Sequence variants of a minibinder against a bacterial Rha family transcriptional regulator

Target, the Rha family transcriptional regulator: MATIADKVLHHLGGTSAVAAASETPVSTVHSWRKIGISSSRMNHLRLVAKEMGKPLPDDLGTLPDPPDEAPAPDAEAA

Starting binder: SPFSEEEKEILKPATDEFFYKVDEIYKKNGEYDPKEVGEVFQDIADRVKNKKVLKKVAKEYINYLKIIGISKDKVEEHKKILEKIIENQ

Predicted structure:
Amino acid sequence: MATIADKVLHHLGGTSAVAAASETPVSTVHSWRKIGISSSRMNHLRLVAKEMGKPLPDDLGTLPDPPDEAPAPDAEAA
Amino acid sequence: SPFSEEEKEILKPATDEFFYKVDEIYKKNGEYDPKEVGEVFQDIADRVKNKKVLKKVAKEYINYLKIIGISKDKVEEHKKILEKIIENQ
Repeated sequence: MATIADKVLHHLGGTSAVAAASETPVSTVHSWRKIGISSSRMNHLRLVAKEMGKPLPDDLGTLPDPPDEAPAPDAEAA
Repeated sequence: SPFSEEEKEILKPATDEFFYKVDEIYKKNGEYDPKEVGEVFQDIADRVKNKKVLKKVAKEYINYLKIIGISKDKVEEHKKILEKIIENQ
């Protein structure tokens, strides 16, 4: 079962994409999988998501689970 | 950014791969074992062959360990292994 952080990061294109879009270090973004996303960070991510054209739903639990596989080399990380 | 566009294209997938694979180690063992993390990093280093990129990946990983509360001695153990691998490139 994926955490809320796992779902949000997957929806937005992965850790590196979110780090770039939110101007936040990769280390910090990846840590959200362990420590969660604060409400302040979540508010910022909603704005980032909107700007990316990928708005987050009000109920984050409705986001699909990420796949269990590693980021595939054939799937482009943009 | 001190990275060229070519280096950024290498850095992002290397970072994502490394973090994914070290989290697989954690899922399996309940901890980030320094030797296993080193093996994953060595494999990436053999393919990337860019010290600047590898230093950045290692730095982000070490910072991540600090953020999630890994003890200072364990963080240092990881750091030494990764620095040795980078030095040998």

All structures and effects of sequence changes were inferred from computational predictions, not measured.

(1) Asp23→Tyr, in helix 1 of the binder, made predicted binding much weaker. Asp23 had formed a hydrogen bond with His30 of the target, whereas the variant could not be placed on the target with any confidence. A short carboxylate is a good partner for a histidine ring, and the long, uncharged tyrosine probably could not reproduce that geometry. The starting design remained the parent sequence.

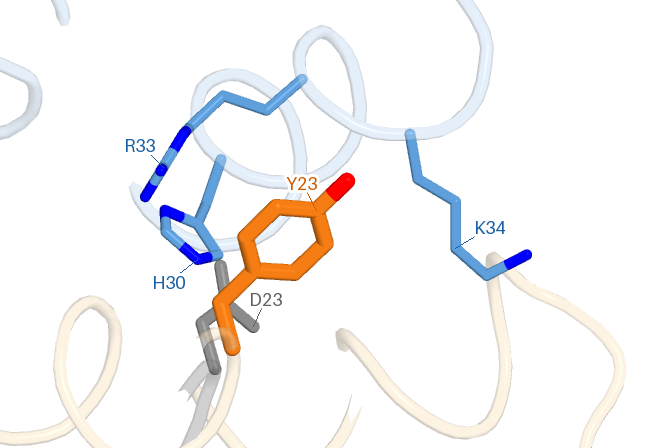
Asp23→Tyr near target His30, Arg33 and Lys34, with the old side chain in gray, the new one in orange and target residues in blue. Here and below, any dashes link polar atoms that lie close in one sampled model; the text goes by what most predictions agree on, which may be fewer bonds.

(2) Predicted binding was much weaker with Ile67→Met in binder helix 3. Isoleucine had rested against target Ser27 and Ser31, and methionine kept both contacts while also reaching Thr28. The contacts therefore did not explain the loss, although a rigid, branched side chain may fit this patch of small polar residues better than a flexible one. Ile67 was retained.

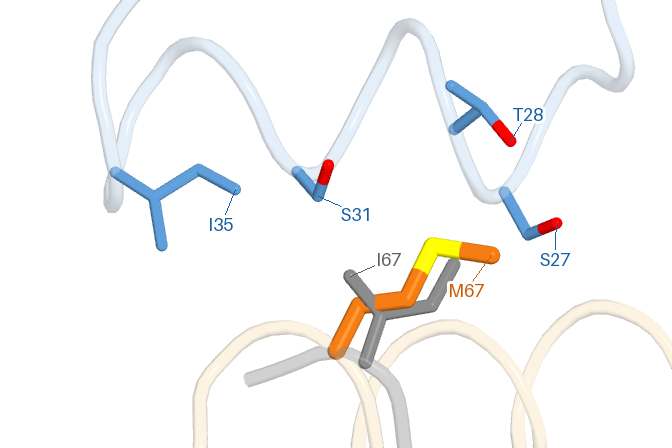
Ile67→Met with target Ser27, Thr28, Ser31 and Ile35.

(3) Lys56→Phe, also in helix 3, gave stronger predicted binding. Neither side chain made a consistent contact with the target. One helical turn away, however, binder Glu60 gained a hydrogen bond to the backbone of target Val26, adding to its bonds with Ser27. The benefit thus appeared indirect, perhaps because removing a nearby positive charge left Glu60 freer to engage the target. This variant became the parent sequence.

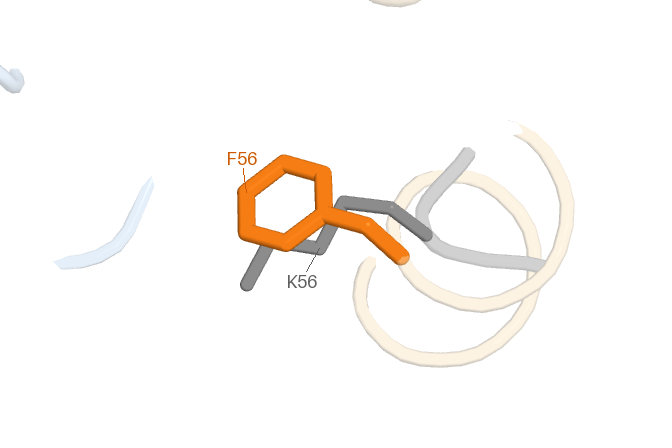
Lys56→Phe, with no target residue close enough to be drawn.

(4) Pro13→Ala in binder helix 1 left predicted binding essentially unchanged. Proline had made no lasting contact with the target, and alanine only grazed Asp74 in the target's C-terminal tail. Alanine usually suits a helix better than proline does, but that brought no evident advantage at this peripheral position. The substitution was not carried forward.

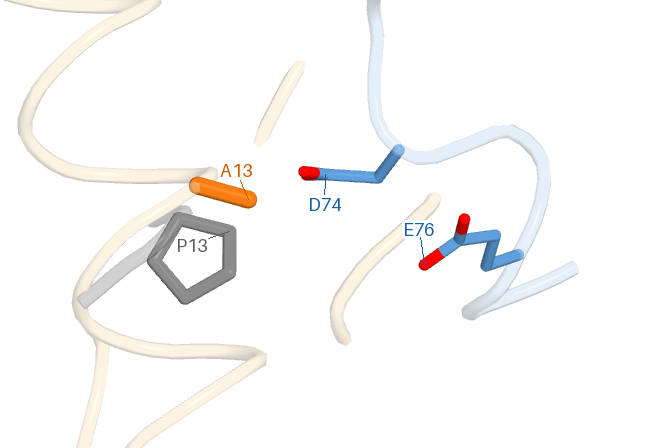
Pro13→Ala with target Asp74 and Glu76.

(5) With Asp16→Asn in binder helix 1, predicted binding became much weaker. Asp16 had hydrogen-bonded to both the backbone and the side chain of target Ser16, and the variant yielded no reliable model of the complex. Asparagine is nearly the same size, but it lacks the charge and replaces one accepting oxygen with a donor group. This suggested that the site depended on the carboxylate itself, and Asp16 was kept.

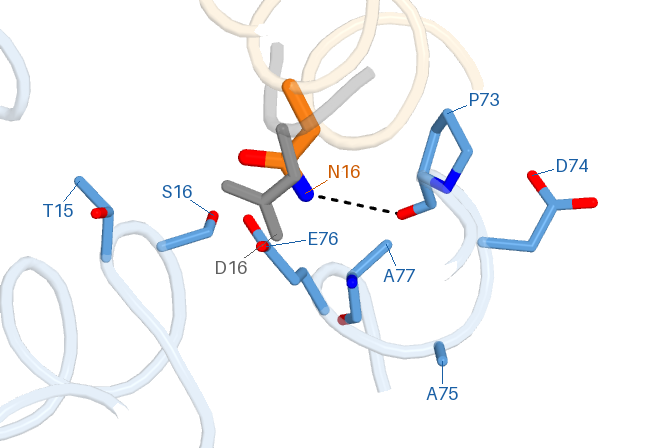
Asp16→Asn with target Thr15, Ser16 and the tail from Pro73 to Ala77.

(6) Asn63→Ala in binder helix 3 resulted in much weaker predicted binding. Both side chains made only glancing contact with target Ser27, yet the binder shifted on the target. Binder Tyr20 lost its hydrogen bond to the backbone of target Ala70 and its packing against Pro71, while binder Tyr26 lost its contact with target Lys34. Asn63 may have helped to set the binder's orientation, although its own contact did not show how. The parent sequence was retained.

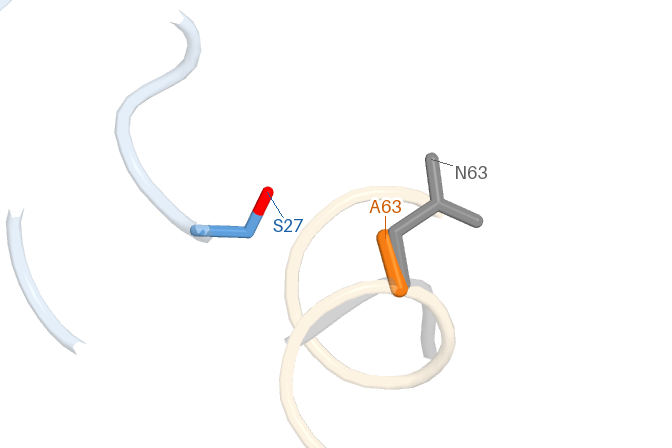
Asn63→Ala with target Ser27.

(7) Arg47→Glu in binder helix 2 had little effect on predicted binding. Neither residue engaged the target consistently. Since even a reversal of charge was tolerated, the positive charge at this position probably contributed little to the interface. The variant was not adopted.

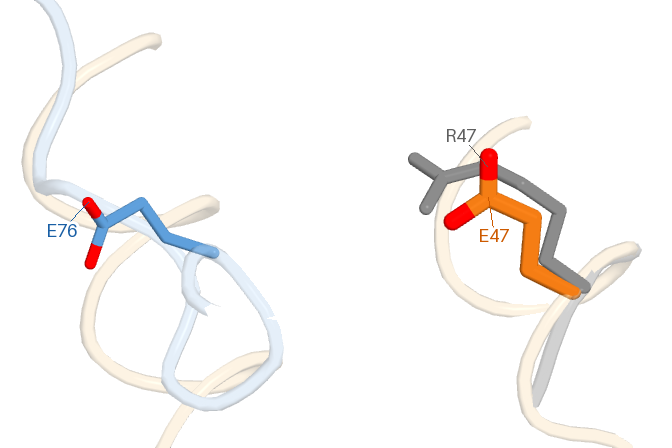
Arg47→Glu with target Glu76.

(8) At the same position, Arg47→Phe led to much weaker predicted binding. Phenylalanine, like arginine, had no persistent target contact, but two hydrogen bonds disappeared elsewhere: from binder Tyr20 to the backbone of target Ala70, and from Tyr32, in a binder loop, to target Lys34. Given the tolerance for glutamate, loss of the positive charge was an unlikely cause. The aromatic ring may instead have disturbed the binder's own packing, and Arg47 stayed in place.

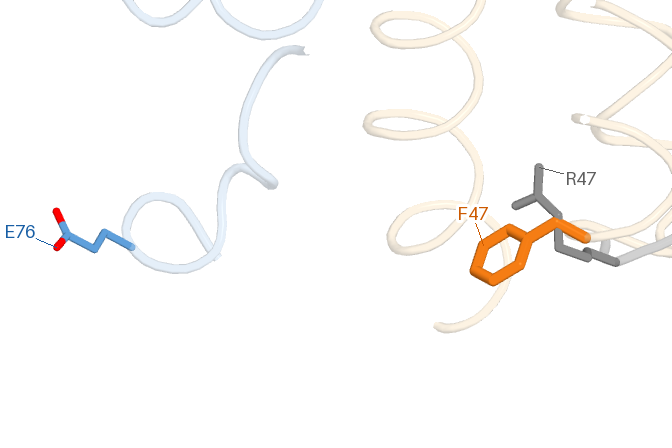
Arg47→Phe with target Glu76.

(9) Asp23→Tyr was next made in the parent sequence carrying Phe56, and predicted binding was much weaker. In this background, binder Asp23 had formed a salt bridge with target Lys34 as well as the hydrogen bond to His30. The variant again had no dependable bound arrangement. Tyrosine cannot form a salt bridge, so the result strengthened the inference that this site favored a compact acidic residue. Asp23 was retained.

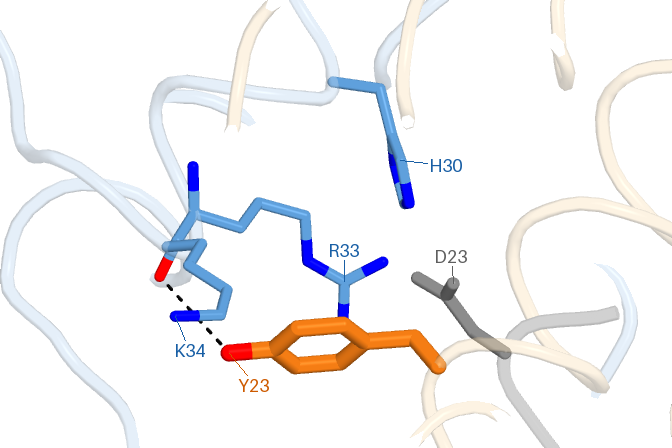
Asp23→Tyr in the Phe56 background, with target His30, Arg33 and Lys34.

(10) Predicted binding was stronger after Lys12→Thr in binder helix 1. Lysine had packed against target Ser16, which the shorter threonine only brushed. Binder Asp16 gained a contact with target Pro71, while binder Tyr20 gave up its hydrogen bond to the backbone of target Ala70. Removing a long, positive side chain may have let the neighboring Asp16 settle more favorably, although the mixed contact changes left the reason uncertain. The variant, now carrying Thr12 and Phe56, became the parent sequence.

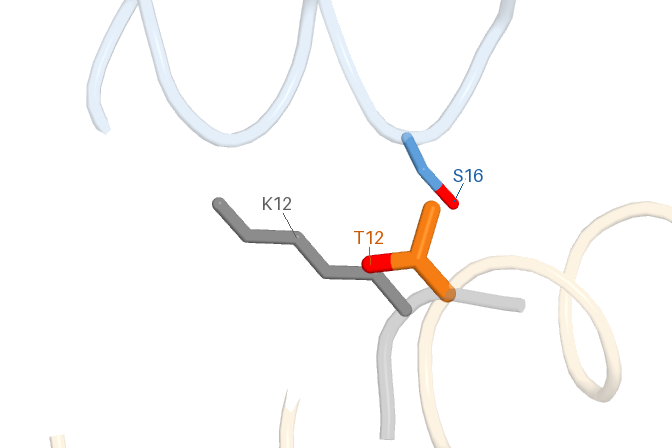
Lys12→Thr with target Ser16.

(11) Glu60→Val in binder helix 3 produced much weaker predicted binding. Glu60 had packed against target Val26 and Ser27, hydrogen-bonding to the backbone of both and to the Ser27 side chain. With valine, the binder's position on the target became uncertain. These target residues begin a helix, where exposed backbone amides make good partners for a carboxylate, and a short hydrocarbon side chain presumably left them unsatisfied. Glu60 was kept.

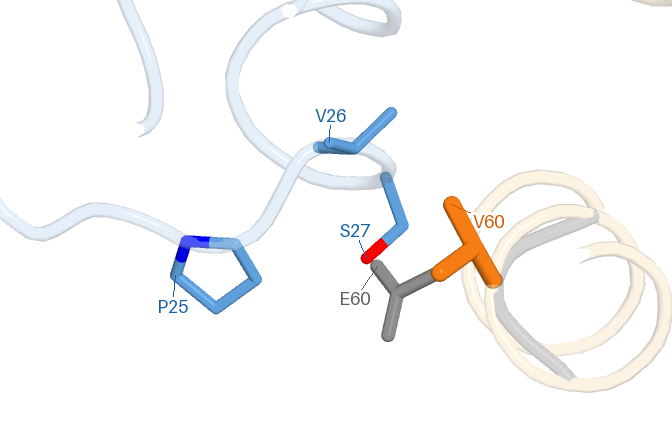
Glu60→Val laid onto the parent's pose, with target Pro25, Val26 and Ser27.

(12) Lys8→Ala, early in binder helix 1, made predicted binding much weaker. Neither lysine nor alanine was in regular contact with the target, so the contacts offered no explanation. An effect on the binder's own structure or on long-range electrostatics was possible but not established. The parent sequence was unchanged.

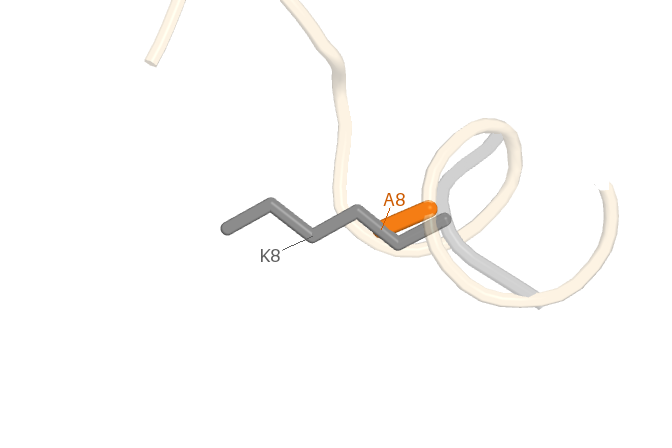
Lys8→Ala, with no target residue near enough to be drawn.

(13) Predicted binding stayed about the same with Glu17→Gln in binder helix 1. Glutamate had had no stable partner on the target, whereas glutamine lay against Pro73 in the tail. At the same time, target Lys34 lost both its salt bridge with binder Asp23 and its hydrogen bond with binder Tyr32. The gain and the losses may have offset one another, and the substitution was not taken forward.

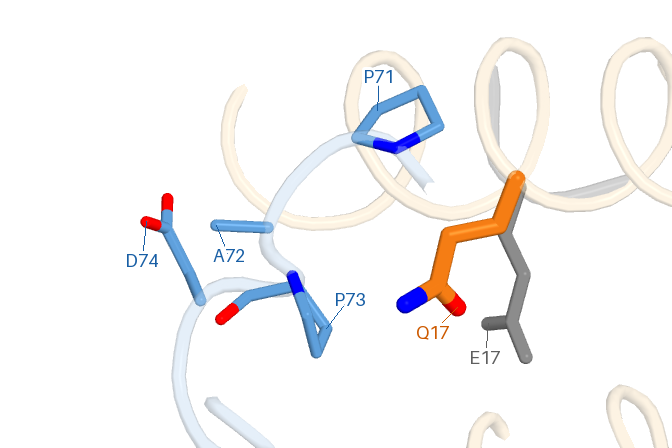
Glu17→Gln with target Pro71, Ala72, Pro73 and Asp74.

(14) For Asp16→Tyr, predicted binding was much weaker. In the parent sequence, binder Asp16 had made its hydrogen bonds to target Ser16 and packed against Pro71, but no convincing complex emerged for the variant. Tyrosine's bulk may have added to the problem, although the similar result with asparagine pointed to loss of the carboxylate as the shared cause. Ser16 also lies near the start of a target helix, a setting that generally favors negative charge. Asp16 was retained.

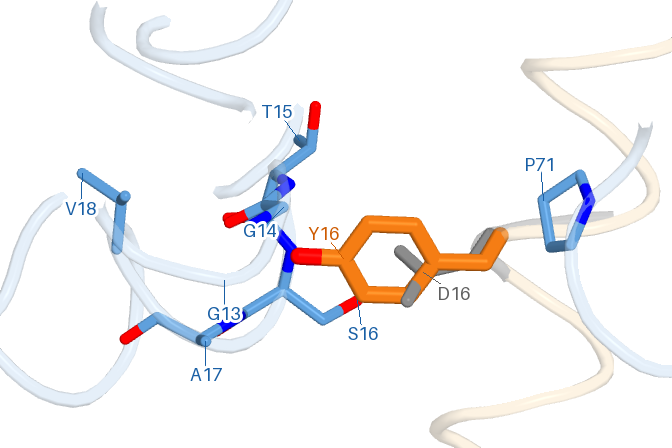
Asp16→Tyr laid onto the parent's pose, with target Gly13 to Val18 and Pro71.

(15) Arg47→Lys made no appreciable difference to predicted binding. The substitution preserved a long, positively charged side chain in binder helix 2, and neither residue held a contact with the target. The result was consistent with a position outside the interface, and the parent sequence was kept.

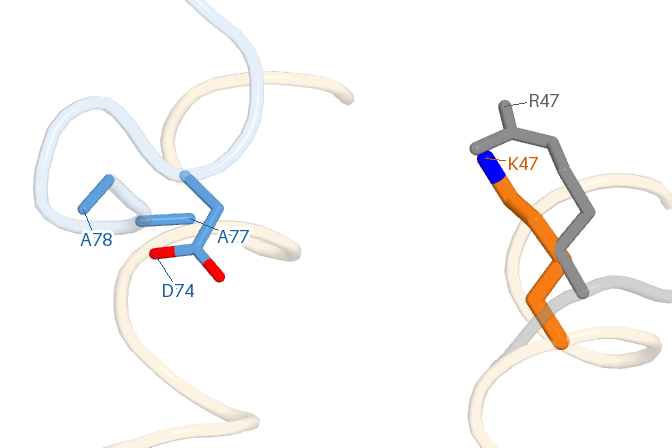
Arg47→Lys with target Asp74, Ala77 and Ala78.

(16) With Arg47→Ala, predicted binding was about equal to that of the parent sequence. Alanine also made no sustained target contact, although binder Tyr20 gained a hydrogen bond to the backbone of target Asp68. Position 47 had thus accepted acidic, basic and small side chains, suggesting that the loss with phenylalanine arose from its ring rather than from removal of arginine. The variant was not adopted.

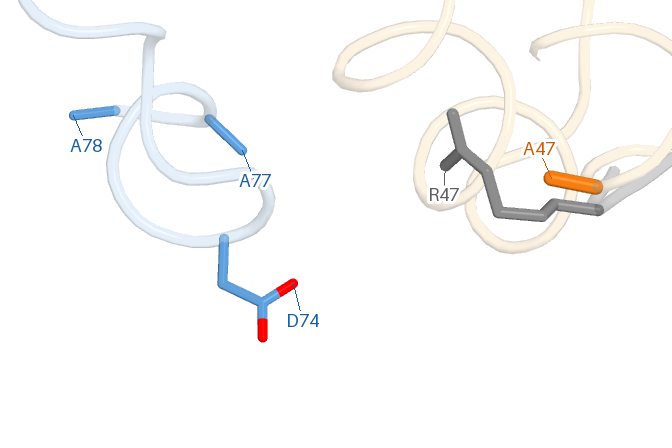
Arg47→Ala with target Asp74, Ala77 and Ala78.

(17) Glu60→Leu gave much weaker predicted binding. In place of the hydrogen bonds and packing that binder Glu60 had made with target Val26 and Ser27, there was no well-defined binding mode. Leucine is closer to glutamate in size than valine is and could in principle pack against Val26. The similar outcome for both implied that hydrophobic contact could not replace the polar interactions, and Glu60 was retained.

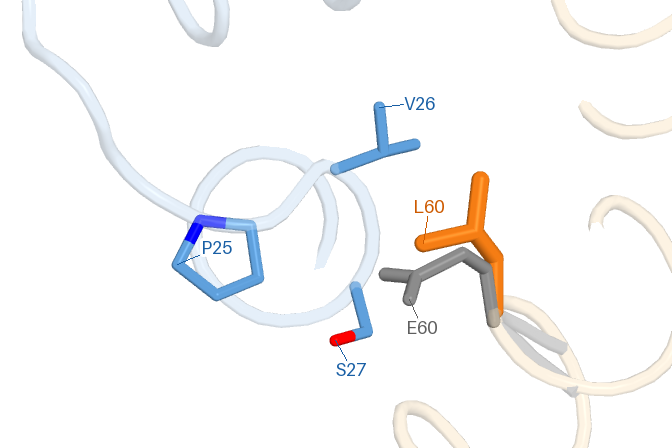
Glu60→Leu laid onto the parent's pose, with target Pro25, Val26 and Ser27.

(18) Tyr64→Ile in binder helix 3 left predicted binding much weaker. The tyrosine had lain across target Ser27, His30 and Ser31, spanning a turn of their helix, and the variant could not be confidently positioned. Isoleucine is hydrophobic but shorter and not flat, so it probably could not cover the same surface or meet His30 as an aromatic ring could. Tyr64 was kept.

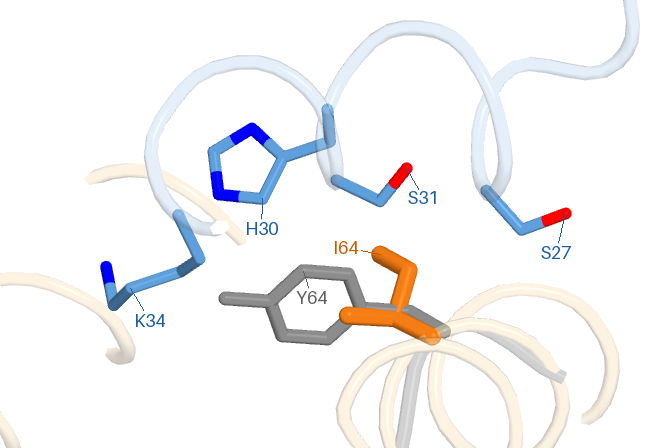
Tyr64→Ile laid onto the parent's pose, with target Ser27, His30, Ser31 and Lys34.

The best design overall was variant 10, which combined Lys56→Phe and Lys12→Thr. Its interface was modelled with confidence, and its predicted binding was much stronger than that of the starting binder.

Final binder: SPFSEEEKEILTPATDEFFYKVDEIYKKNGEYDPKEVGEVFQDIADRVKNKKVLKFVAKEYINYLKIIGISKDKVEEHKKILEKIIENQ

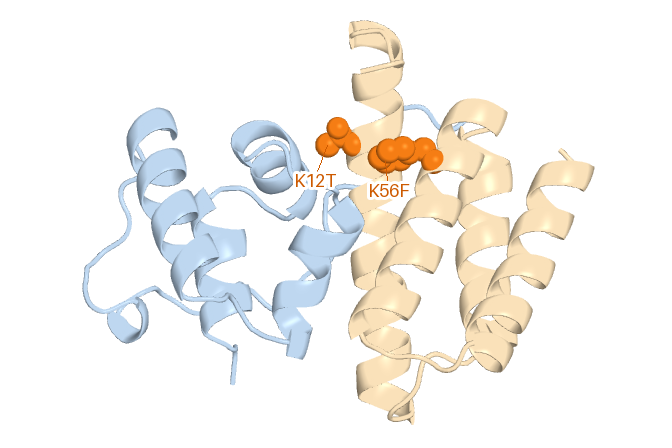
The whole final complex, with the target in pale blue, the binder in pale orange and the side chains that differ from the start as orange spheres.

Taken together, the predictions favored a binder that presented three acidic side chains from helices 1 and 3. Binder Asp16 bonded to target Ser16, binder Glu60 to the exposed helix end at target Val26 and Ser27, and binder Asp23 to target His30 and Lys34. Every replacement tried at these positions gave much weaker predicted binding, even the conservative change of Asp16 to asparagine.

Around these anchors, the predictions favored an aromatic residue at binder position 64, covering target Ser27, His30 and Ser31, and isoleucine over methionine at position 67. Other binder residues completed the modelled interface but were not varied. Thr15 and Phe19 packed against target Val26, with Phe19 also meeting His30, and Tyr20 lay along target Glu69 to Pro71. Tyr26, Tyr32 and Ile68 contacted target Lys34, and Ile68 also touched Ser31.

Both gains came from replacing a binder lysine one turn from an acidic anchor, with threonine at position 12 and phenylalanine at position 56, and both probably acted indirectly. Binder positions 13, 17 and 47 tolerated some change without benefit, but little direct contact did not guarantee tolerance. The predictions favored keeping Lys8 and Asn63, avoiding phenylalanine at position 47 and, above all, avoiding uncharged replacements for the three acidic anchors.